Editing a nanobody against a LytR/AlgR family response regulator

A lysine stands out from a strand of the target, sharing its surface with a glutamate, a serine, tyrosines and an isoleucine. The target is a LytR/AlgR family response regulator transcription factor from Weeksellaceae, possibly a single domain of it, and the binder is a nanobody. Nothing here is measured: all structures and outcomes come from computational prediction.

Target sequence: MHNGYDEIIYIEAQGDYLKIVTKAGSYITLATLKSMENALVKTKLIKVQRSFIINTSFVRAINGNMIELDNGKSISISVNKKEELFRFLGLKQ

Starting nanobody: QVQLQESGGGLVQAGGSLRLSCAASGSLDISNIMGWYRQAPGKQREFVAISGGGRTFVAGSVKGRFTISRDNAKNTVYLQMNSLEPEDTAVYYCNVDYRAREYWGQGTQVTVSA

Computed backbone of the complex, before any changes:
């Protein structure tokens, strides 16, 4: 049984398209970040800034305002989004 | 694991044209995303154009003036820049996604004089 969302590491909006980065490779598709966010509502993928949705299962570390993902990608996050992420994951500082 | 070499930058007068090239090492195919980004002094790096999976996308600010193409046999992506404006002045970077990692070139300077 295949679940494509579990393979996604992050989604990046660039202009009129989305770049979808998975463990197997990267894909481009013509879609809005809003439509993708709506499709991901009950998943482990969350929006952490205007142009990025990340899969929390691939978070390796959070250092200051930077989220480091398992593939080496680093994405900045605001302080209030960081606190929301921690509350979402049940992690208290 | 992937090395990128950009070329083709330089100084050009407004209205002129340049063609940038970026050759990638490694075993890439049409499904690997290759593209161009640019950064003007004091500004954030911004998307210009990408190619992958047989599709291309170009930023709205350069649509109709810039064209991305690629030669998959040579692992090379090109950016044809026409009708250049001073606002296009920037360092242009090649980017490749390979095996879930991003690789970046060192950049090539494009300067458009009024």
């Amino acid at each position: 049984m295949h679940n494509g969302y579990d393979e996604i590491i992050y989604i990046e909006a660039q202009g009129d398209y989305l770049k979808i980065v998975t463990k197997a490779g990267s894909y481009i598709t013509l879609a809005t970040l809003k439509s993708m966010e709506n499709a991901l509502v009950k998943t482990k993928l969350i929006k952490v800034q205007r142009s990025f949705i990340i899969n929390t299962s691939f978070v390796r570390a959070i250092n200051g305002n930077m989220i480091e993902l398992d593939n080496g990608k680093s994405i900045s996050i605001s302080v209030n989004k960081k606190e929301e992420l921690f509350r979402f994951l049940g992690l208290k500082q | 694991q992937v090395q990128l070499q950009e070329s083709g930058g330089g100084l050009v007068q407004a209205g002129g044209s340049l063609r940038l090239s970026c050759a990638a090492s490694g075993s890439l195919d049409i499904s690997n995303i290759m593209g161009w980004y640019r950064q003007a002094p004091g500004k954030q790096r911004e998307f210009v154009a990408i190619s992958g999976g047989g599709r291309t996308f170009v930023a709205g600010s350069v649509k109709g003036r810039f064209t991305i193409s690629r030669d998959n046999a040579k692992n090379t992506v090109y950016l044809q820049m026409n009708s250049l404006e001073p606002e296009d002045t920037a360092v242009y970077y090649c980017n490749v996604d390979y095996r879930a990692r991003e690789y970046w070139g060192q950049g090539t300077q494009v300067t458009v004089s009024a």

Residues are numbered sequentially along each chain, not by an antibody scheme. The lysine is target K19, which starts out in salt bridges with binder D97 and E102. Each candidate is made from, and compared with, the best design so far, called the template.

The first candidate carries I33→L in CDR1, where the isoleucine rests against target K19, S26, Y27 and I28. It is a better predicted binder and becomes the template. Leucine touches the same residues, so the contacts do not explain the gain. Moving the branch one carbon away from the backbone may ease the fit.

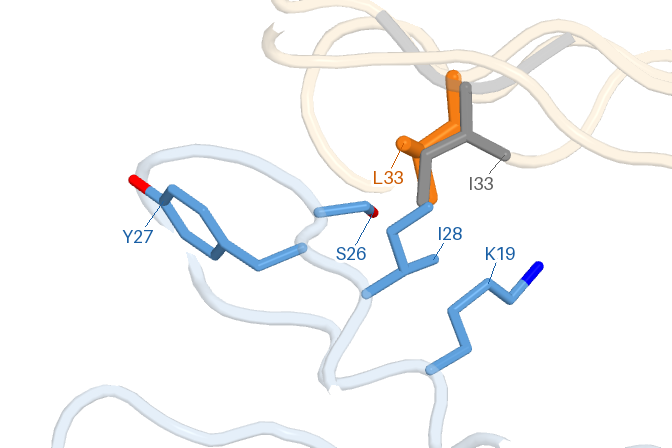
Binder edit I33→L, with the old side chain in gray, the new one in orange, and target K19, S26, Y27 and I28 in blue. Throughout, dashed lines are the polar contacts of just the one model drawn; a bond that most other predictions lack is treated as absent in the text.

R99→G removes a CDR3 arginine that has no lasting contact with the target. The result is a far poorer predicted binder, and the template keeps R99. The candidate cannot be placed reliably on the target, leaving no contacts to interpret. Glycine may change the shapes the loop prefers.

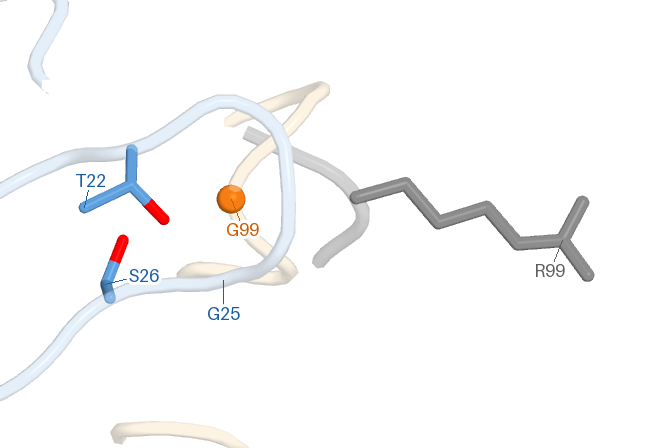
R99→G near target T22, G25 and S26, with the candidate laid onto the template's pose.

In CDR2, I50→T replaces an isoleucine lying against target Y17 and I28. This gives a better predicted binder, and T50 joins L33 in the template. Threonine still meets I28 but leaves Y17, and binder R55 loses a hydrogen bond to the backbone of target I28. These losses do not account for an improvement, though a smaller, more polar side chain may be easier to accommodate here.

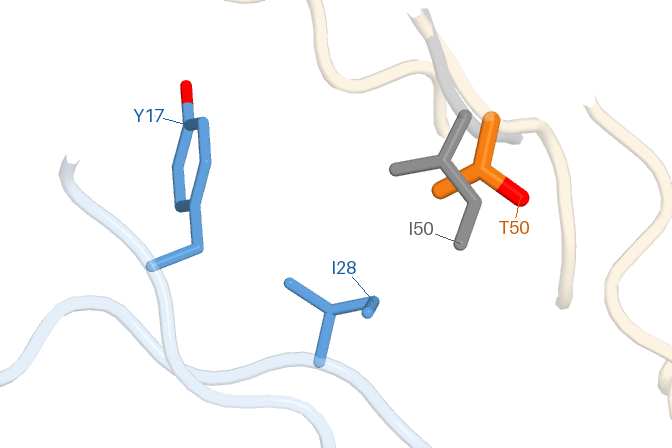
I50→T beside target Y17 and I28.

The next candidate combines the reversal T50→I with F57→A, also in CDR2. In the template, T50 touches target I28, and F57 touches target Y17 and I28. Predicted binding is about the same, and neither edit is kept. I50 reaches target Q14 and I28, while A57 retains only Y17. Binder Y37 gains a hydrogen bond to target E12, binder R55 settles against target I28 and bonds to its backbone again, and binder D97 stops packing against target K19. Gains and losses may cancel, but the two edits cannot be judged separately.

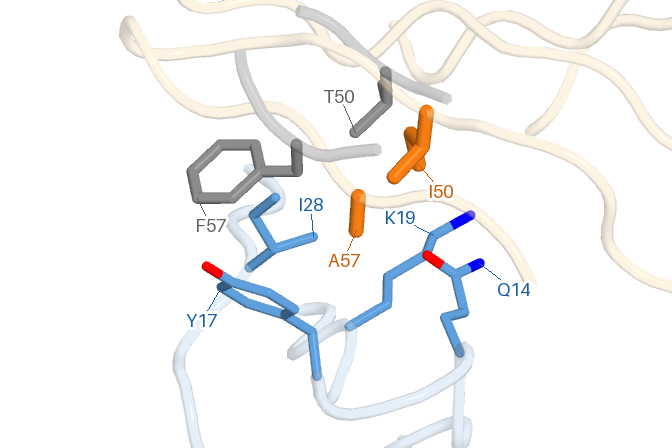
T50→I and F57→A with target Q14, Y17, K19 and I28.

D97→T changes the CDR3 aspartate that lies against target K19 and S26, forming a salt bridge with the first and a hydrogen bond with the second. The candidate is a poorer predicted binder, so D97 stays. Threonine hydrogen-bonds to K19 and touches S26, but the salt bridge and the bond to S26 are gone. A neutral hydroxyl is probably an inadequate substitute for a carboxylate next to this lysine.

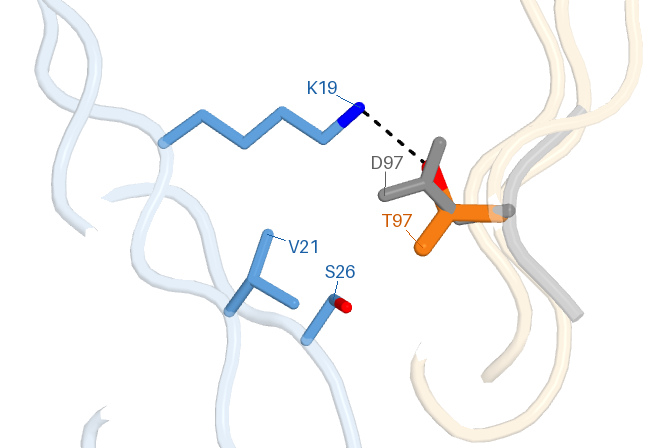
D97→T with target K19, V21 and S26.

R99→G comes up again, now on the template containing T50, where the arginine still has no steady partner on the target. A poorer predicted binder results, and the edit is set aside. G99 only grazes target I9, V21, T22, G25, S26 and N71. Binder D97 loses its packing against target K19 and S26, and binder A100 loses its backbone hydrogen bond to target N71. This suggests that a residue with no contact of its own can affect how its loop neighbors sit.

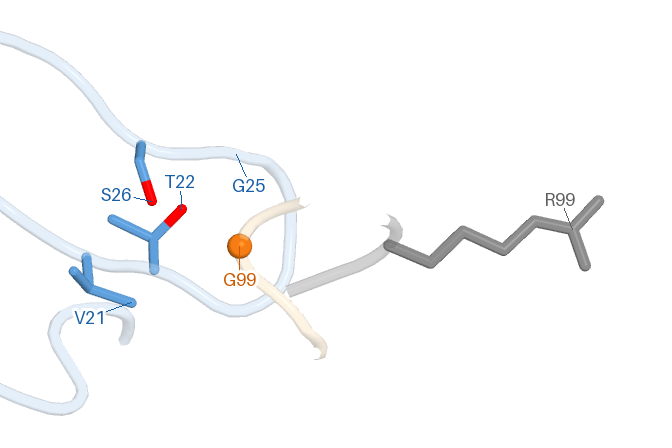
R99→G near target V21, T22, G25 and S26, with the template laid onto the candidate's pose.

L33→T puts threonine in place of the leucine that covers target K19, S26, Y27 and I28. It makes a far poorer predicted binder and is dropped. No dependable arrangement of the complex emerges. Threonine is probably too short and polar to cover the nonpolar parts of this patch.

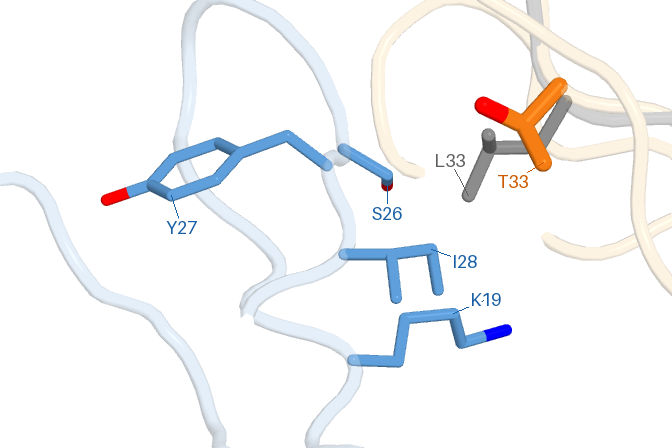
L33→T at target K19, S26, Y27 and I28, with the candidate laid onto the template's pose.

Nearby in CDR1, S31→K swaps out a serine that just brushes target S26. The candidate is neither a better nor a poorer predicted binder to any clear degree, and the template is unchanged. Lysine brushes S26 just as lightly, so the position seems too peripheral for the added length and charge to matter.

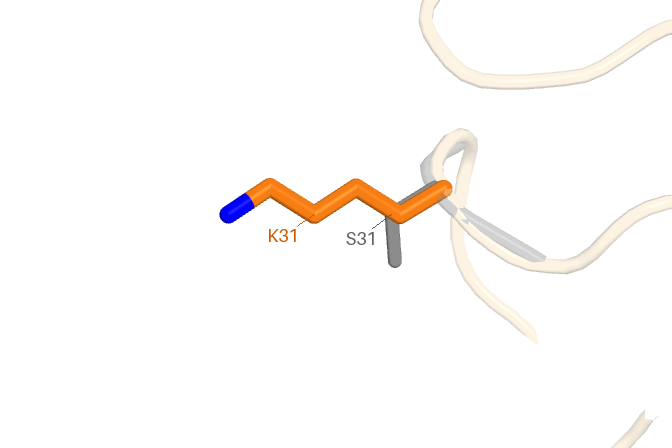
S31→K, with no target residue close enough to be drawn.

With L33→S, the leucine's place against target K19, S26, Y27 and I28 goes to serine. This is a far poorer predicted binder, and L33 remains. As with threonine, the prediction offers no trustworthy placement, consistent with a need for more hydrocarbon at this position.

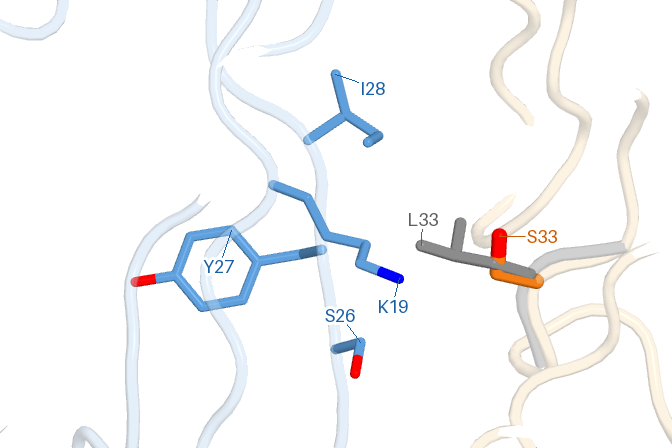
L33→S at target K19, S26, Y27 and I28, with the candidate laid onto the template's pose.

N95→D and D97→E come together in CDR3. N95 scarcely reaches target K19, while D97 holds its salt bridge to K19 and its hydrogen bond to target S26. The pair yields a poorer predicted binder and is not carried forward. D95 and E97 reproduce the old contacts, which therefore offer no explanation. Crowded negative charges or the longer glutamate could be responsible, but neither edit is tested alone.

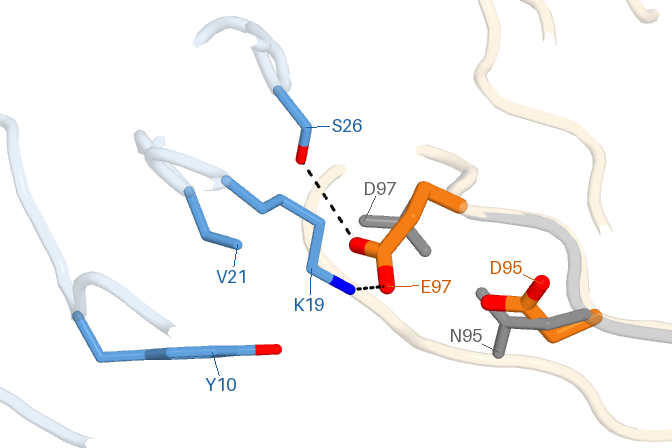
N95→D and D97→E with target Y10, K19, V21 and S26.

L33→Y brings an aromatic ring to where leucine meets target K19, S26, Y27 and I28. The candidate is a far poorer predicted binder and is discarded. Tyrosine keeps S26, Y27 and I28 but loses K19, and binder R45 ends up near target K73, another positive charge. The ring may be too bulky to fit without shifting the nanobody.

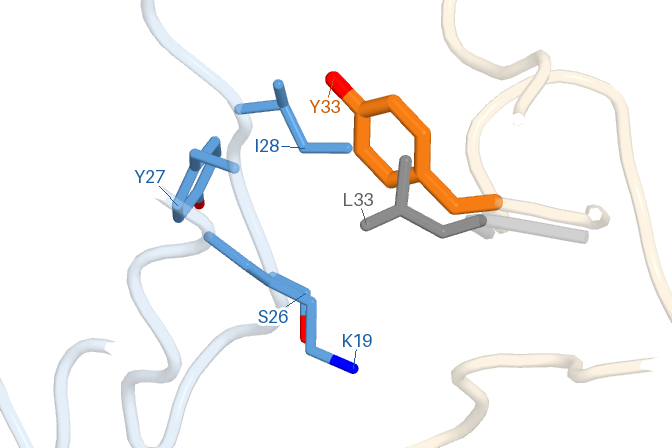
L33→Y with target K19, S26, Y27 and I28.

L33→Q exchanges the same leucine, on the same target patch, for a flexible amide. The template stays, since this is a poorer predicted binder. Glutamine lies against target S26 alone, and binder D97 no longer packs against target K19. Its polar tip probably suits the patch badly, while a size near that of leucine may explain why it costs less than serine, threonine or tyrosine.

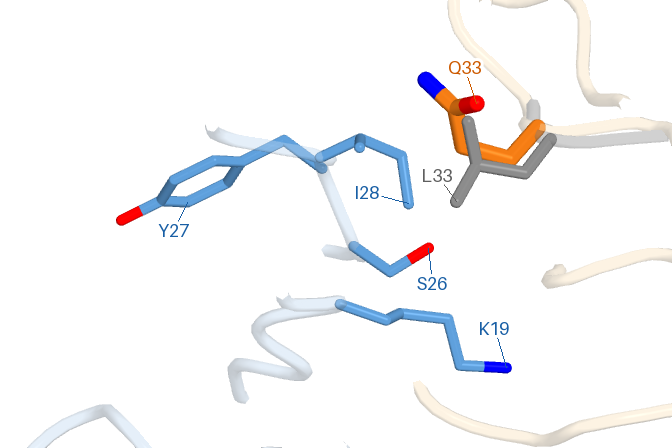
L33→Q with target K19, S26, Y27 and I28.

E102→Q neutralizes a CDR3 glutamate that forms salt bridges with target K19 and K73 but also sits near the negative target E12. The outcome is a poorer predicted binder, and E102 is retained. Glutamine makes only glancing contact with target Y10, E12, K19 and K73. Attraction to the lysines apparently outweighs any repulsion from E12.

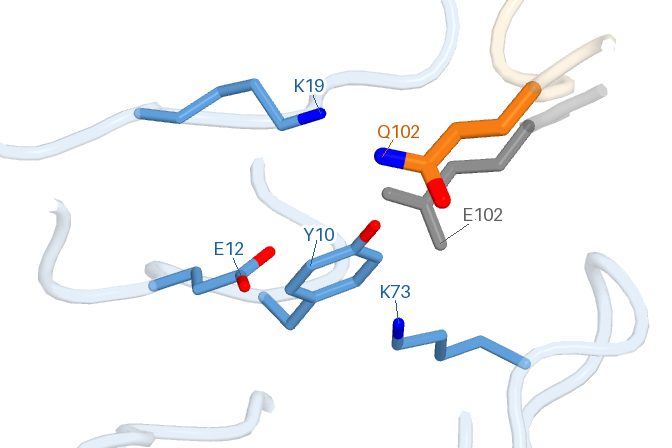
E102→Q with target Y10, E12, K19 and K73.

Another candidate pairs F57→P with R99→G. F57 lies against target Y17 and I28, and R99 has no persistent contact. Together the edits give a far better predicted binder, and both enter the template. P57 meets target Q14 as well as Y17 and I28, while G99 skims target G25. Binder Y37 now touches and hydrogen-bonds to target E12, binder T50 trades its contact with target I28 for a hydrogen bond to Q14, and binder D97 stops packing against target S26.

R99→G alone is a poorer predicted binder on the same template, so proline makes the difference when G99 is present. Whether it would do as well with R99 is untested. Its compact, rigid ring may let CDR2 and the adjoining framework settle more favorably around target Q14 and E12.

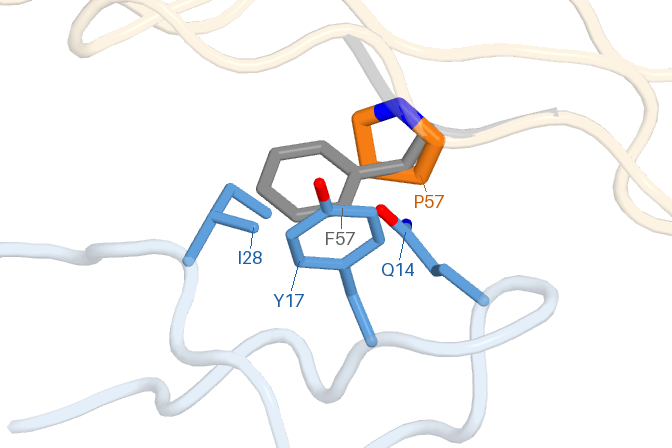
F57→P with target Q14, Y17 and I28, the earlier binder laid onto the candidate's pose.

E102→Y substitutes tyrosine for the glutamate bridging target K19 and K73. Against the new template it is a poorer predicted binder, and it is not adopted. Tyrosine hydrogen-bonds to K19, but both salt bridges disappear. As with glutamine, the missing negative charge is the likely cause.

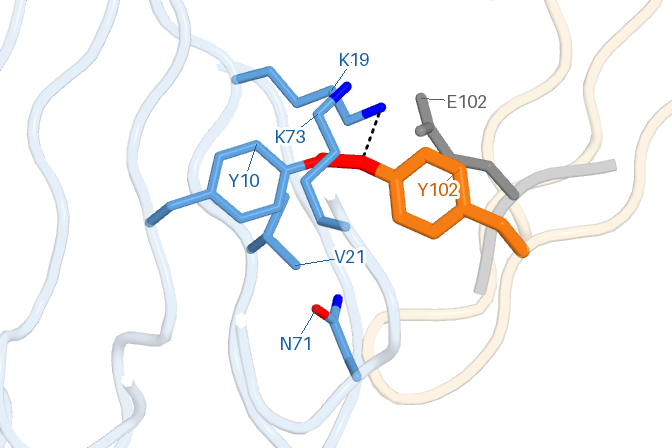
E102→Y with target Y10, K19, V21, N71 and K73.

L33→H sets histidine where leucine contacts target K19, S26, Y27 and I28. A far poorer predicted binder comes out, and leucine stays. Histidine reaches S26 and I28 but misses K19 and Y27. A flat, polar ring seems unable to follow this surface as a branched aliphatic chain does.

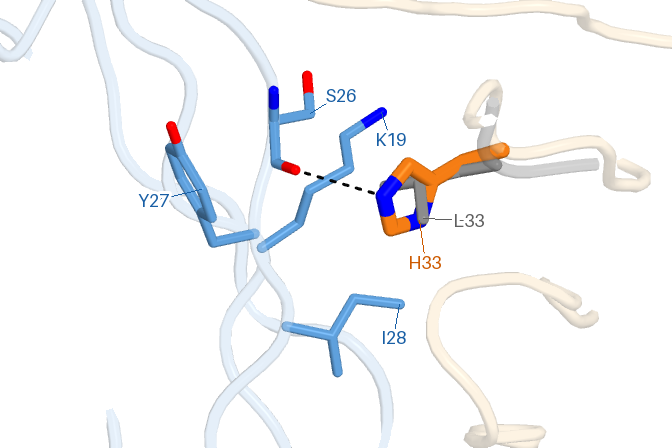
L33→H with target K19, S26, Y27 and I28.

The best design overall carries I33→L, I50→T, F57→P and R99→G. It is a far better predicted binder than the starting nanobody, and its interface is modelled with confidence.

Final nanobody: QVQLQESGGGLVQAGGSLRLSCAASGSLDISNLMGWYRQAPGKQREFVATSGGGRTPVAGSVKGRFTISRDNAKNTVYLQMNSLEPEDTAVYYCNVDYGAREYWGQGTQVTVSA

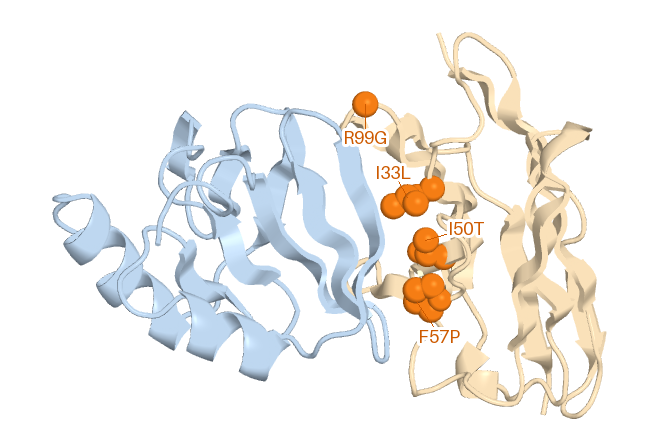
The whole final complex, with the target in pale blue, the binder in pale orange and the side chains that differ from the start as orange spheres.

The predictions favor a binder that meets target K19 with both hydrocarbon and negative charge. Binder position 33 wants a medium-sized aliphatic side chain over target K19, S26, Y27 and I28, with leucine ahead of isoleucine. Binder D97 and E102 supply the charge, D97 also bonding to target S26 and E102 also pairing with target K73.

Around target Q14, Y17 and I28, the favored combination is compact: threonine at binder position 50 and proline at 57. In the final model, binder R55 lies on target Y17 and I28, and the backbone of binder A100 bonds to target N71. The nanobody framework also takes part, with Y37 bonding to target E12 and Q14, F47 resting on target Q14, Q44 bonding to target S76 and K63 pairing with target D16, though no edit tests these supporting contacts.

The predictions argue against small, polar or aromatic side chains at binder position 33, neutral ones at 97 or 102, and the combination of D95 with E97. Lysine at 31 offers no evident gain, and glycine at 99 appears in a favored design only alongside proline at 57.